The surface this nanobody covers on a bacterial HicB family protein has two parts: an exposed strand with the loop leading into it, and a neighbouring helix that mixes aromatic and charged side chains. All structures and binding effects here are computed, not measured, and could be wrong.

Target sequence: MMRYRGYEARVEPDPRAGILHGEVVGIRDVITFQAESADQIEQAFHDSVDYYLGFCRRRGEHPETPGQ

Starting nanobody: QVQLQESGGGLVQPGGSLRLSCAASGRPTDKVYMSWFRQAPGKEREFVATAFSTENFFFYADSVQGRFTVSRDNAKNTVYLQMNSLKPEDTAVYYCAIEEEGGVGGDYEYWGQGTQVTVSS

Structure prediction before any mutation:
Amino acid sequence: MMRYRGYEARVEPDPRAGILHGEVVGIRDVITFQAESADQIEQAFHDSVDYYLGFCRRRGEHPETPGQ
Amino acid sequence: QVQLQESGGGLVQPGGSLRLSCAASGRPTDKVYMSWFRQAPGKEREFVATAFSTENFFFYADSVQGRFTVSRDNAKNTVYLQMNSLKPEDTAVYYCAIEEEGGVGGDYEYWGQGTQVTVSS
Repeated sequence: MMRYRGYEARVEPDPRAGILHGEVVGIRDVITFQAESADQIEQAFHDSVDYYLGFCRRRGEHPETPGQ
Repeated sequence: QVQLQESGGGLVQPGGSLRLSCAASGRPTDKVYMSWFRQAPGKEREFVATAFSTENFFFYADSVQGRFTVSRDNAKNTVYLQMNSLKPEDTAVYYCAIEEEGGVGGDYEYWGQGTQVTVSS
């Protein structure tokens, strides 16, 4: 599992599409990401978390914290 | 500038499906967030889903998880919202919005005119 800024993500291969597919775990909202390589999937994970946190801040919403 | 045109709304029975489209015209950057929002009468506009053009990540509100899917056709600058298992509470005007690179999510620069979705028996 990858970790970034207190979030964790699971990554699985998608053999039909030839890509890696990831999902942030432990929250009710759904954040998914995909990429063609391990380096790219880690960056996609970081970008998705950064976007989510910025989205919550601008809307005045408290972001979900996994396991807390 | 950038202009957004939503289409595909309509009247549908509970449990039905609709596919919304949002076509962007003009010169959007290649790093944009294309999002769907909705607003029911007397309620605040609420987030539905986002797709990012170059990083291929997707974000969905809990209320639509498992029922709605956002997708993009970057060659056509078009984002789609496939809505399945529709419920009366999904009734709203659905808006497409774009945030260009350098923005932080939720601060959308361009908005469409909206398309009405009505879920009623």

Residues are numbered sequentially along each chain, without an antibody numbering scheme. At the start, the binder's CDR2 and the framework after it run along the target's strand, making backbone hydrogen bonds to Val30, Thr32 and Gln34. Binder aromatics cover the helix around Tyr51 and Phe55, and CDR3 reaches the target's Arg58. Each step mutates the best design so far and is compared with it.

## Step 1: Y33F and G106I

The binder takes Y33F in CDR1 and G106I in CDR3, and the predicted outcome is a loss of affinity. Its Tyr33 had rested against the target's Tyr51, while Gly106 only grazed Arg58. One mutation removes a hydroxyl and the other adds bulk to a flexible loop, but the variant has no reliable pose to show which matters.

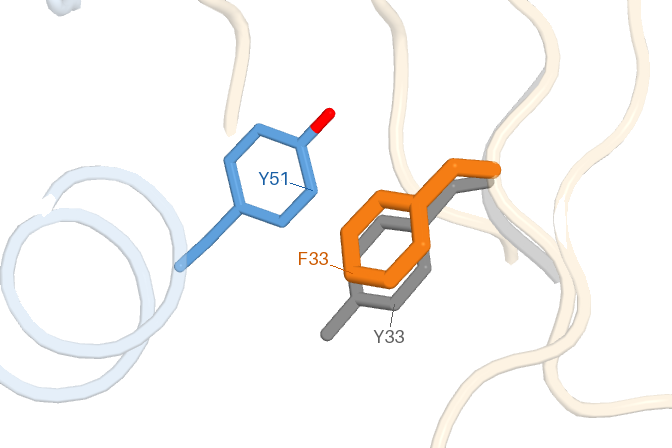
Y33F beside the target's Tyr51, with the old side chain in gray, the new one in orange and target residues in blue. Only one of the repeated predictions is pictured each time, with dashes for its possible hydrogen bonds; the text goes by what most predictions agree on, which may be fewer bonds.

## Step 2: N56P and G106I

Predicted affinity after N56P and G106I is reduced. The binder's Asn56, in CDR2, had made a backbone hydrogen bond to the target's Gln34. Both mutations restrict the backbone, which may strain the loops, though the complex is too uncertain to confirm this.

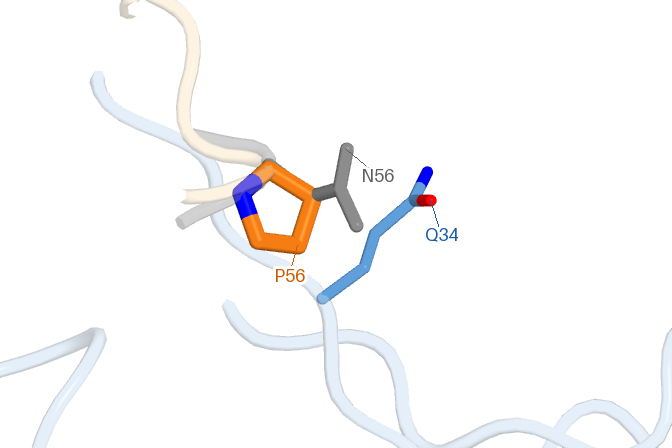
N56P next to the target's Gln34.

## Step 3: F58Y and G105R

With F58Y and G105R, the binder is predicted to grip the target less well. Its Phe58 had bonded to the target's Thr32 through the backbone, which tyrosine could also do. Replacing Gly105 puts a positive charge near the target's Arg58, a possible source of repulsion, but no trustworthy pose emerges.

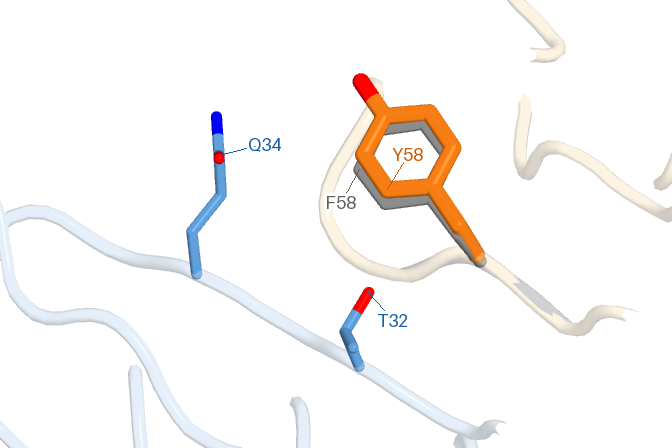
F58Y with the target's Thr32 and Gln34.

## Step 4: N56P

Here N56P goes in alone, and the prediction is a loss of affinity. The placement of the binder is again unclear, so the fate of its bond to the target's Gln34 is unknown. Proline by itself does not appear to suit the starting design, which remains the best so far.

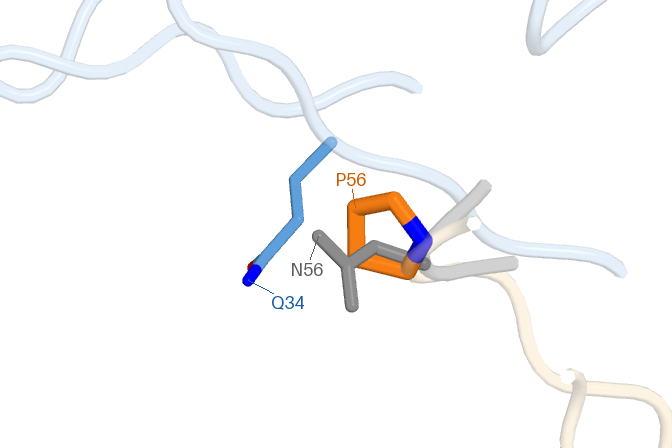
The single mutation N56P near the target's Gln34.

## Step 5: N56P, F57I and E99F

Modelled affinity after N56P, F57I and E99F is greatly improved. The binder's Pro56 keeps the backbone bond to the target's Gln34 and now also leans against that residue. Ile57 holds the old phenylalanine's contacts with the helix at Asp47, Ser48 and Tyr51, but leaves the target's Phe33. In CDR3, Phe99 trades a salt bridge with the target's Arg58 for packing against Phe55.

Nearby, the binder's Tyr33 gains a hydrogen bond to the backbone of the target's Tyr51 and a contact with Phe55, and the binder's Phe52 meets Tyr51. Fuller burial of the helix aromatics is a plausible explanation, though no one mutation can take the credit. All three carry forward.

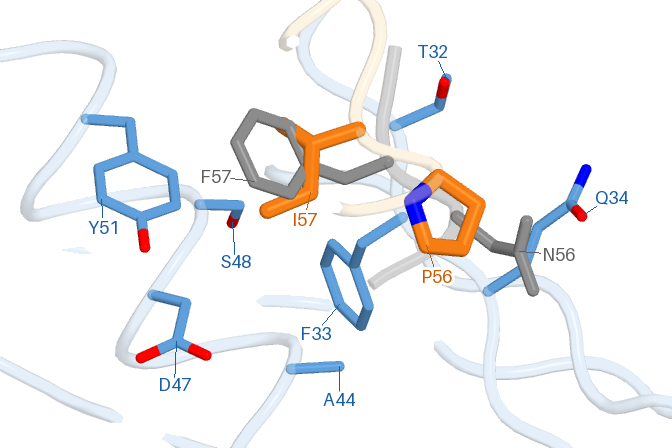
F57I and N56P among the target's Gln34, Asp47, Ser48 and Tyr51.

## Step 6: I57D and Y108Q

With I57D and Y108Q, the binder is expected to hold the target far more weakly. Aspartate replaces a greasy side chain that lay against the target's Asp47, Ser48 and Tyr51, so it probably brings both charge repulsion and poorer packing. The binder's Tyr108 had only brushed Arg58. Without a dependable pose, the blame stays uncertain.

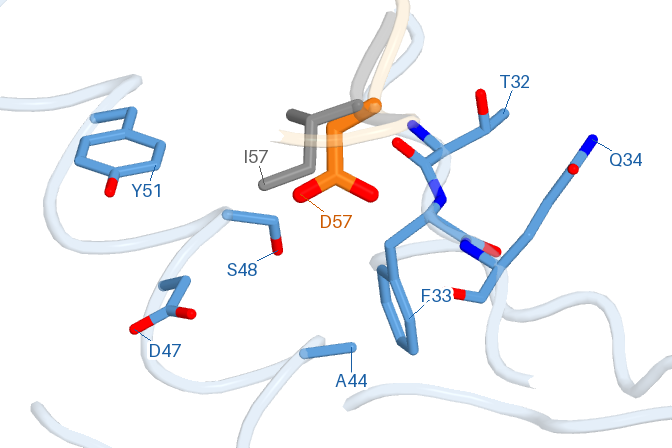
I57D, laid onto the earlier design's pose, near the target's Asp47, Ser48 and Tyr51.

## Step 7: Y33W and S35E

For Y33W and S35E, both in CDR1, the predicted outcome is a large loss of affinity. The binder's Tyr33 had packed against the target's Tyr51 and Phe55 and hydrogen-bonded to their backbone, whereas tryptophan keeps only the Tyr51 packing. Glu35 gains a hydrogen bond to Tyr51 and a salt bridge to Arg58. These apparently cannot make up for disturbing the aromatic patch.

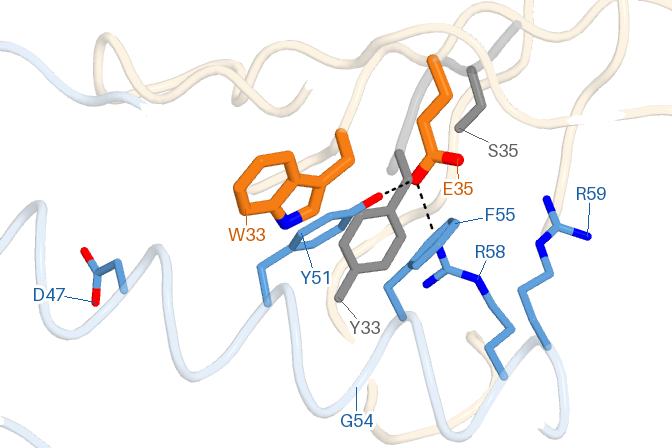
Y33W and S35E facing the target's Tyr51, Phe55 and Arg58.

## Step 8: Y108E

Predicted affinity after Y108E is essentially unchanged. Where the tyrosine hardly reached the target's Arg58, the glutamate makes a hydrogen bond involving the backbone, but no salt bridge. An opposite charge nearby does not seem to be enough, and the design keeps Tyr108.

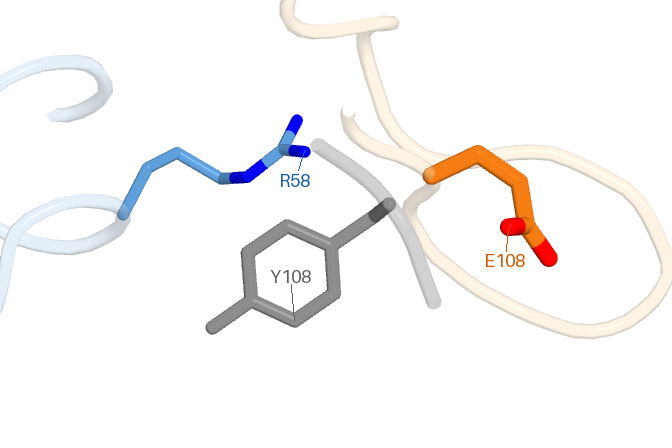
Y108E near the target's Arg58.

## Step 9: Y33F and E55K

With Y33F and E55K, the modelled grip is weaker. In CDR2, Lys55 turns a like-charge encounter with the target's Asp47 into a salt bridge, while giving up the glutamate's hydrogen bond to Tyr51. The binder's Phe33 still covers the target's Tyr51 and Phe55, but has no hydroxyl to bond with their backbone. The lost hydrogen bonds may outweigh the better charge match.

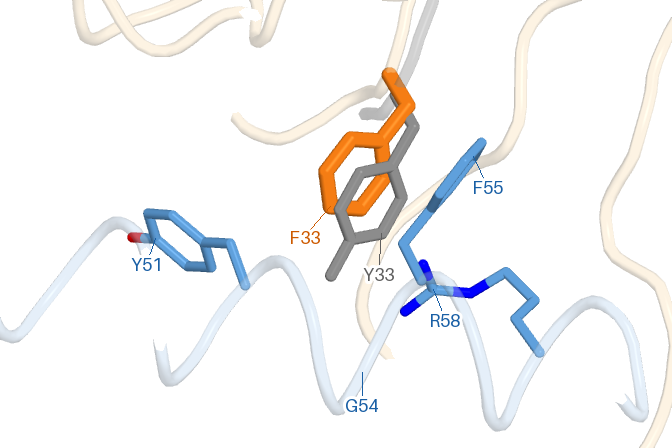
Y33F against the target's Tyr51, Gly54 and Phe55.

## Step 10: E100D

The single CDR3 mutation E100D brings a predicted gain of affinity. The binder's residue 100 keeps its backbone hydrogen bond to the target's Arg58 and adds a salt bridge, while the neighbouring Phe99 now lies against that arginine too. The charge is the same, so the shorter side chain presumably positions it better. Asp100 joins the best design so far.

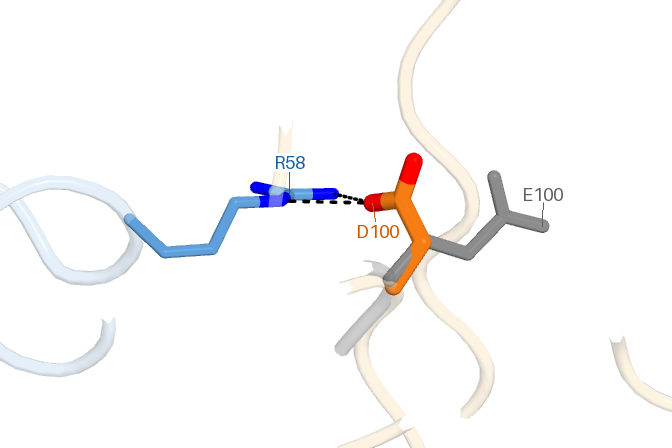
E100D beside the target's Arg58.

## Step 11: V32N and Y33F

Computed affinity after V32N and Y33F is sharply reduced. The binder's residue 32 has no lasting contact with the target in either form. Phenylalanine at 33 again keeps the packing and loses the hydrogen bonds to the helix backbone, and the salt bridge from the binder's Asp100 to Arg58 also goes. The missing hydroxyl is a likely contributor, though Asn32 could alter the loop's shape.

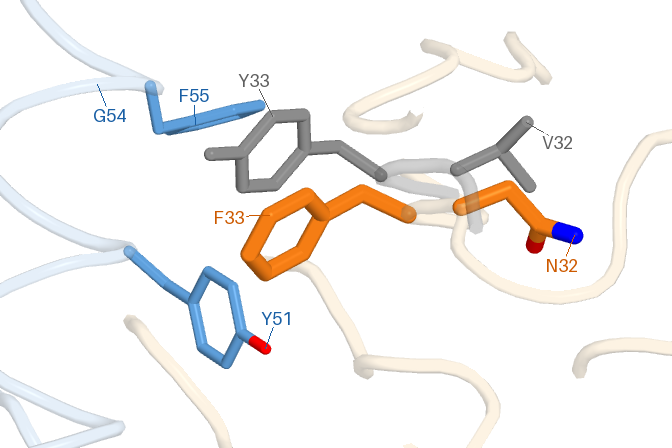
Y33F and V32N near the target's Tyr51, Gly54 and Phe55.

## Step 12: Y33W and F52P

With Y33W and F52P, the binder is predicted to grip far worse. Trp33 spreads over the target's Tyr51, Gly54 and Phe55 without the tyrosine's hydrogen bonds. Pro52 still touches Tyr51, as the phenylalanine did, but may reshape CDR2, and the binder's Asp100 loses its salt bridge. A larger ring does not seem to rescue this pair.

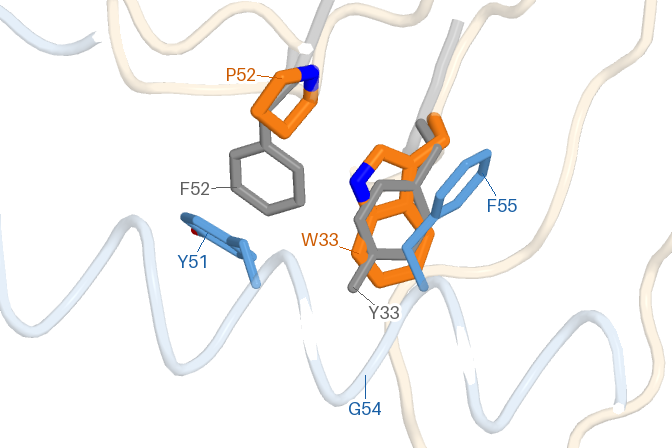
Y33W and F52P over the target's Tyr51, Gly54 and Phe55.

## Step 13: Y33G

Tested alone, Y33G gives a large predicted loss of affinity. Glycine keeps none of the tyrosine's packing or hydrogen bonds. The binder's Thr50 also lets go of the target's Phe55, and its Phe37 leaves Arg59, suggesting that Tyr33 helps seat the surrounding residues on the helix.

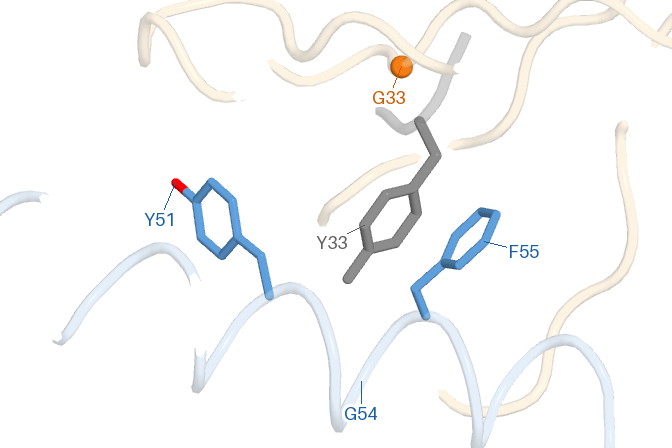
Y33G opposite the target's Tyr51, Gly54 and Phe55.

## Step 14: F58L and F99W

Predicted affinity after F58L and F99W is much lower. The binder's Phe58 had bonded to the strand at Thr32, and its Phe99 had fitted against the target's Phe55 and Arg58. Tryptophan may be too bulky there, or leucine may support CDR2 less well. No convincing pose is available to decide.

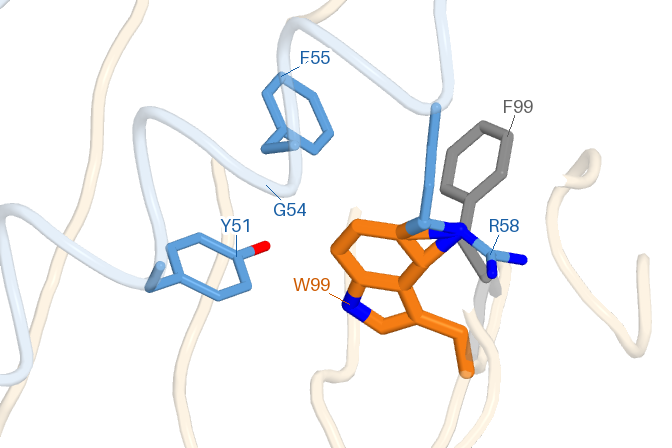
F99W near the target's Phe55 and Arg58.

## Step 15: F99V

With F99V, the expected grip is far weaker. Valine still reaches the target's Arg58 but falls short of Phe55, which also loses its packing with the binder's Thr50 and its backbone bond to Tyr33. Being hydrophobic is apparently not enough here without the reach of a ring.

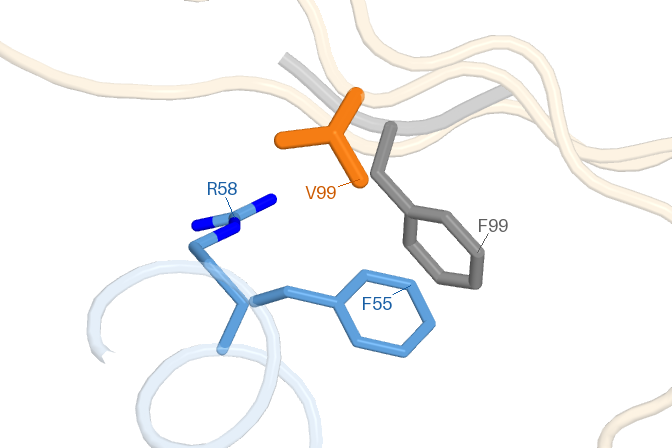
F99V with the target's Phe55 and Arg58.

## Step 16: F52L and F58Y

For F52L and F58Y, the predicted outcome is a gain of affinity. The binder's Leu52 takes over the contact with the target's Tyr51, and Tyr58 maintains the backbone pairing with Thr32. No new contact appears and a few are lost, so the contacts do not explain the improvement. Both mutations are kept.

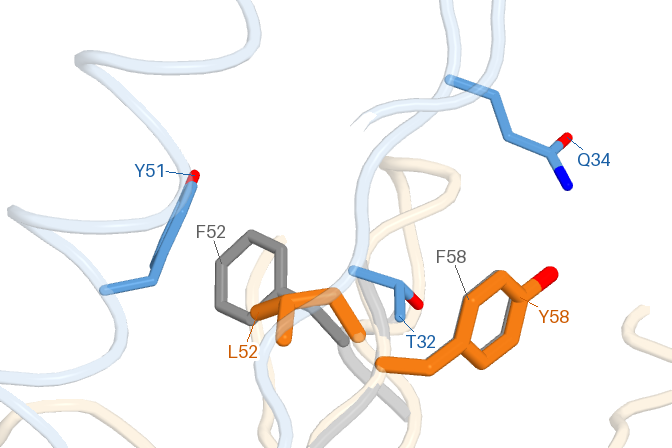
F58Y and F52L with the target's Thr32, Gln34 and Tyr51.

## Step 17: K31E and E55K

Modelled affinity after K31E and E55K is improved. In CDR1, Glu31 settles against the target's Tyr51, which the lysine had only skimmed, although the binder's Ile57 slips off that ring. Lys55 replaces repulsion from the target's Asp47 with a salt bridge. It made the same bridge in step 9, which hints that Y33F was the liability there, but Lys55 is never tested alone. Both mutations stay.

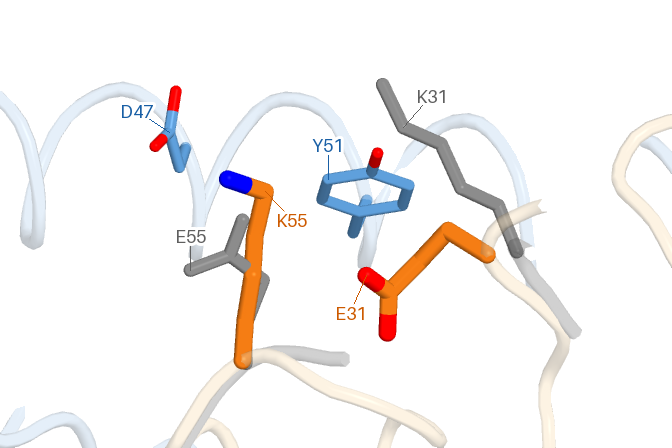
E55K and K31E beside the target's Asp47 and Tyr51.

## What this target wants

The best design overall carries K31E, F52L, E55K, N56P, F57I, F58Y, E99F and E100D. It has a confidently modelled interface and is predicted to bind far better than the start.

Final nanobody: QVQLQESGGGLVQPGGSLRLSCAASGRPTDEVYMSWFRQAPGKEREFVATALSTKPIYFYADSVQGRFTVSRDNAKNTVYLQMNSLKPEDTAVYYCAIFDEGGVGGDYEYWGQGTQVTVSS

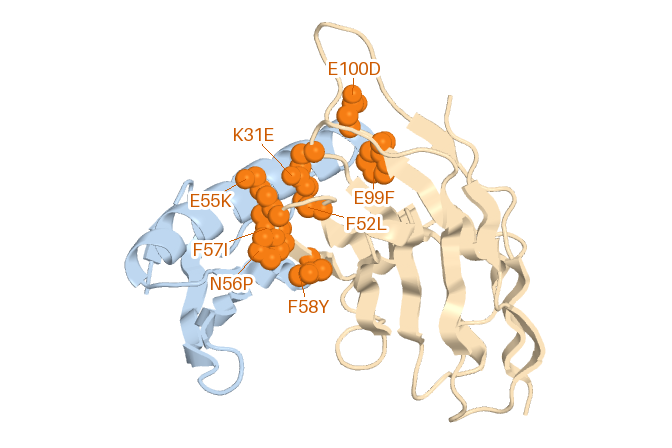
The final complex, with the target in pale blue, the binder in pale orange and side chains that differ from the start as orange spheres.

The predictions favor a binder that pairs with the target's strand and covers the helix aromatics. Binder positions 56, 58 and 60 supply the backbone bonds to Gln34, Thr32 and Val30. Around the target's Tyr51 and Phe55, the binder's Phe59 packs from start to finish, and the clearest preferences are tyrosine at 33, offering both a ring and a hydroxyl, and phenylalanine at 99. Proline at 56 and isoleucine at 57 are favored only as part of a set with Phe99.

Charges do best where they form well-placed pairs: aspartate at binder position 100 for the target's Arg58 and, less certainly, lysine at 55 for Asp47. The predictions argue against shrinking 33 or 99, and against adding a salt bridge at the expense of Tyr33's contacts. Phenylalanine or tryptophan at 33, tryptophan at 99, aspartate at 57 and bulky replacements for Gly105 or Gly106 also appear only in designs predicted to be weaker, though always alongside another mutation.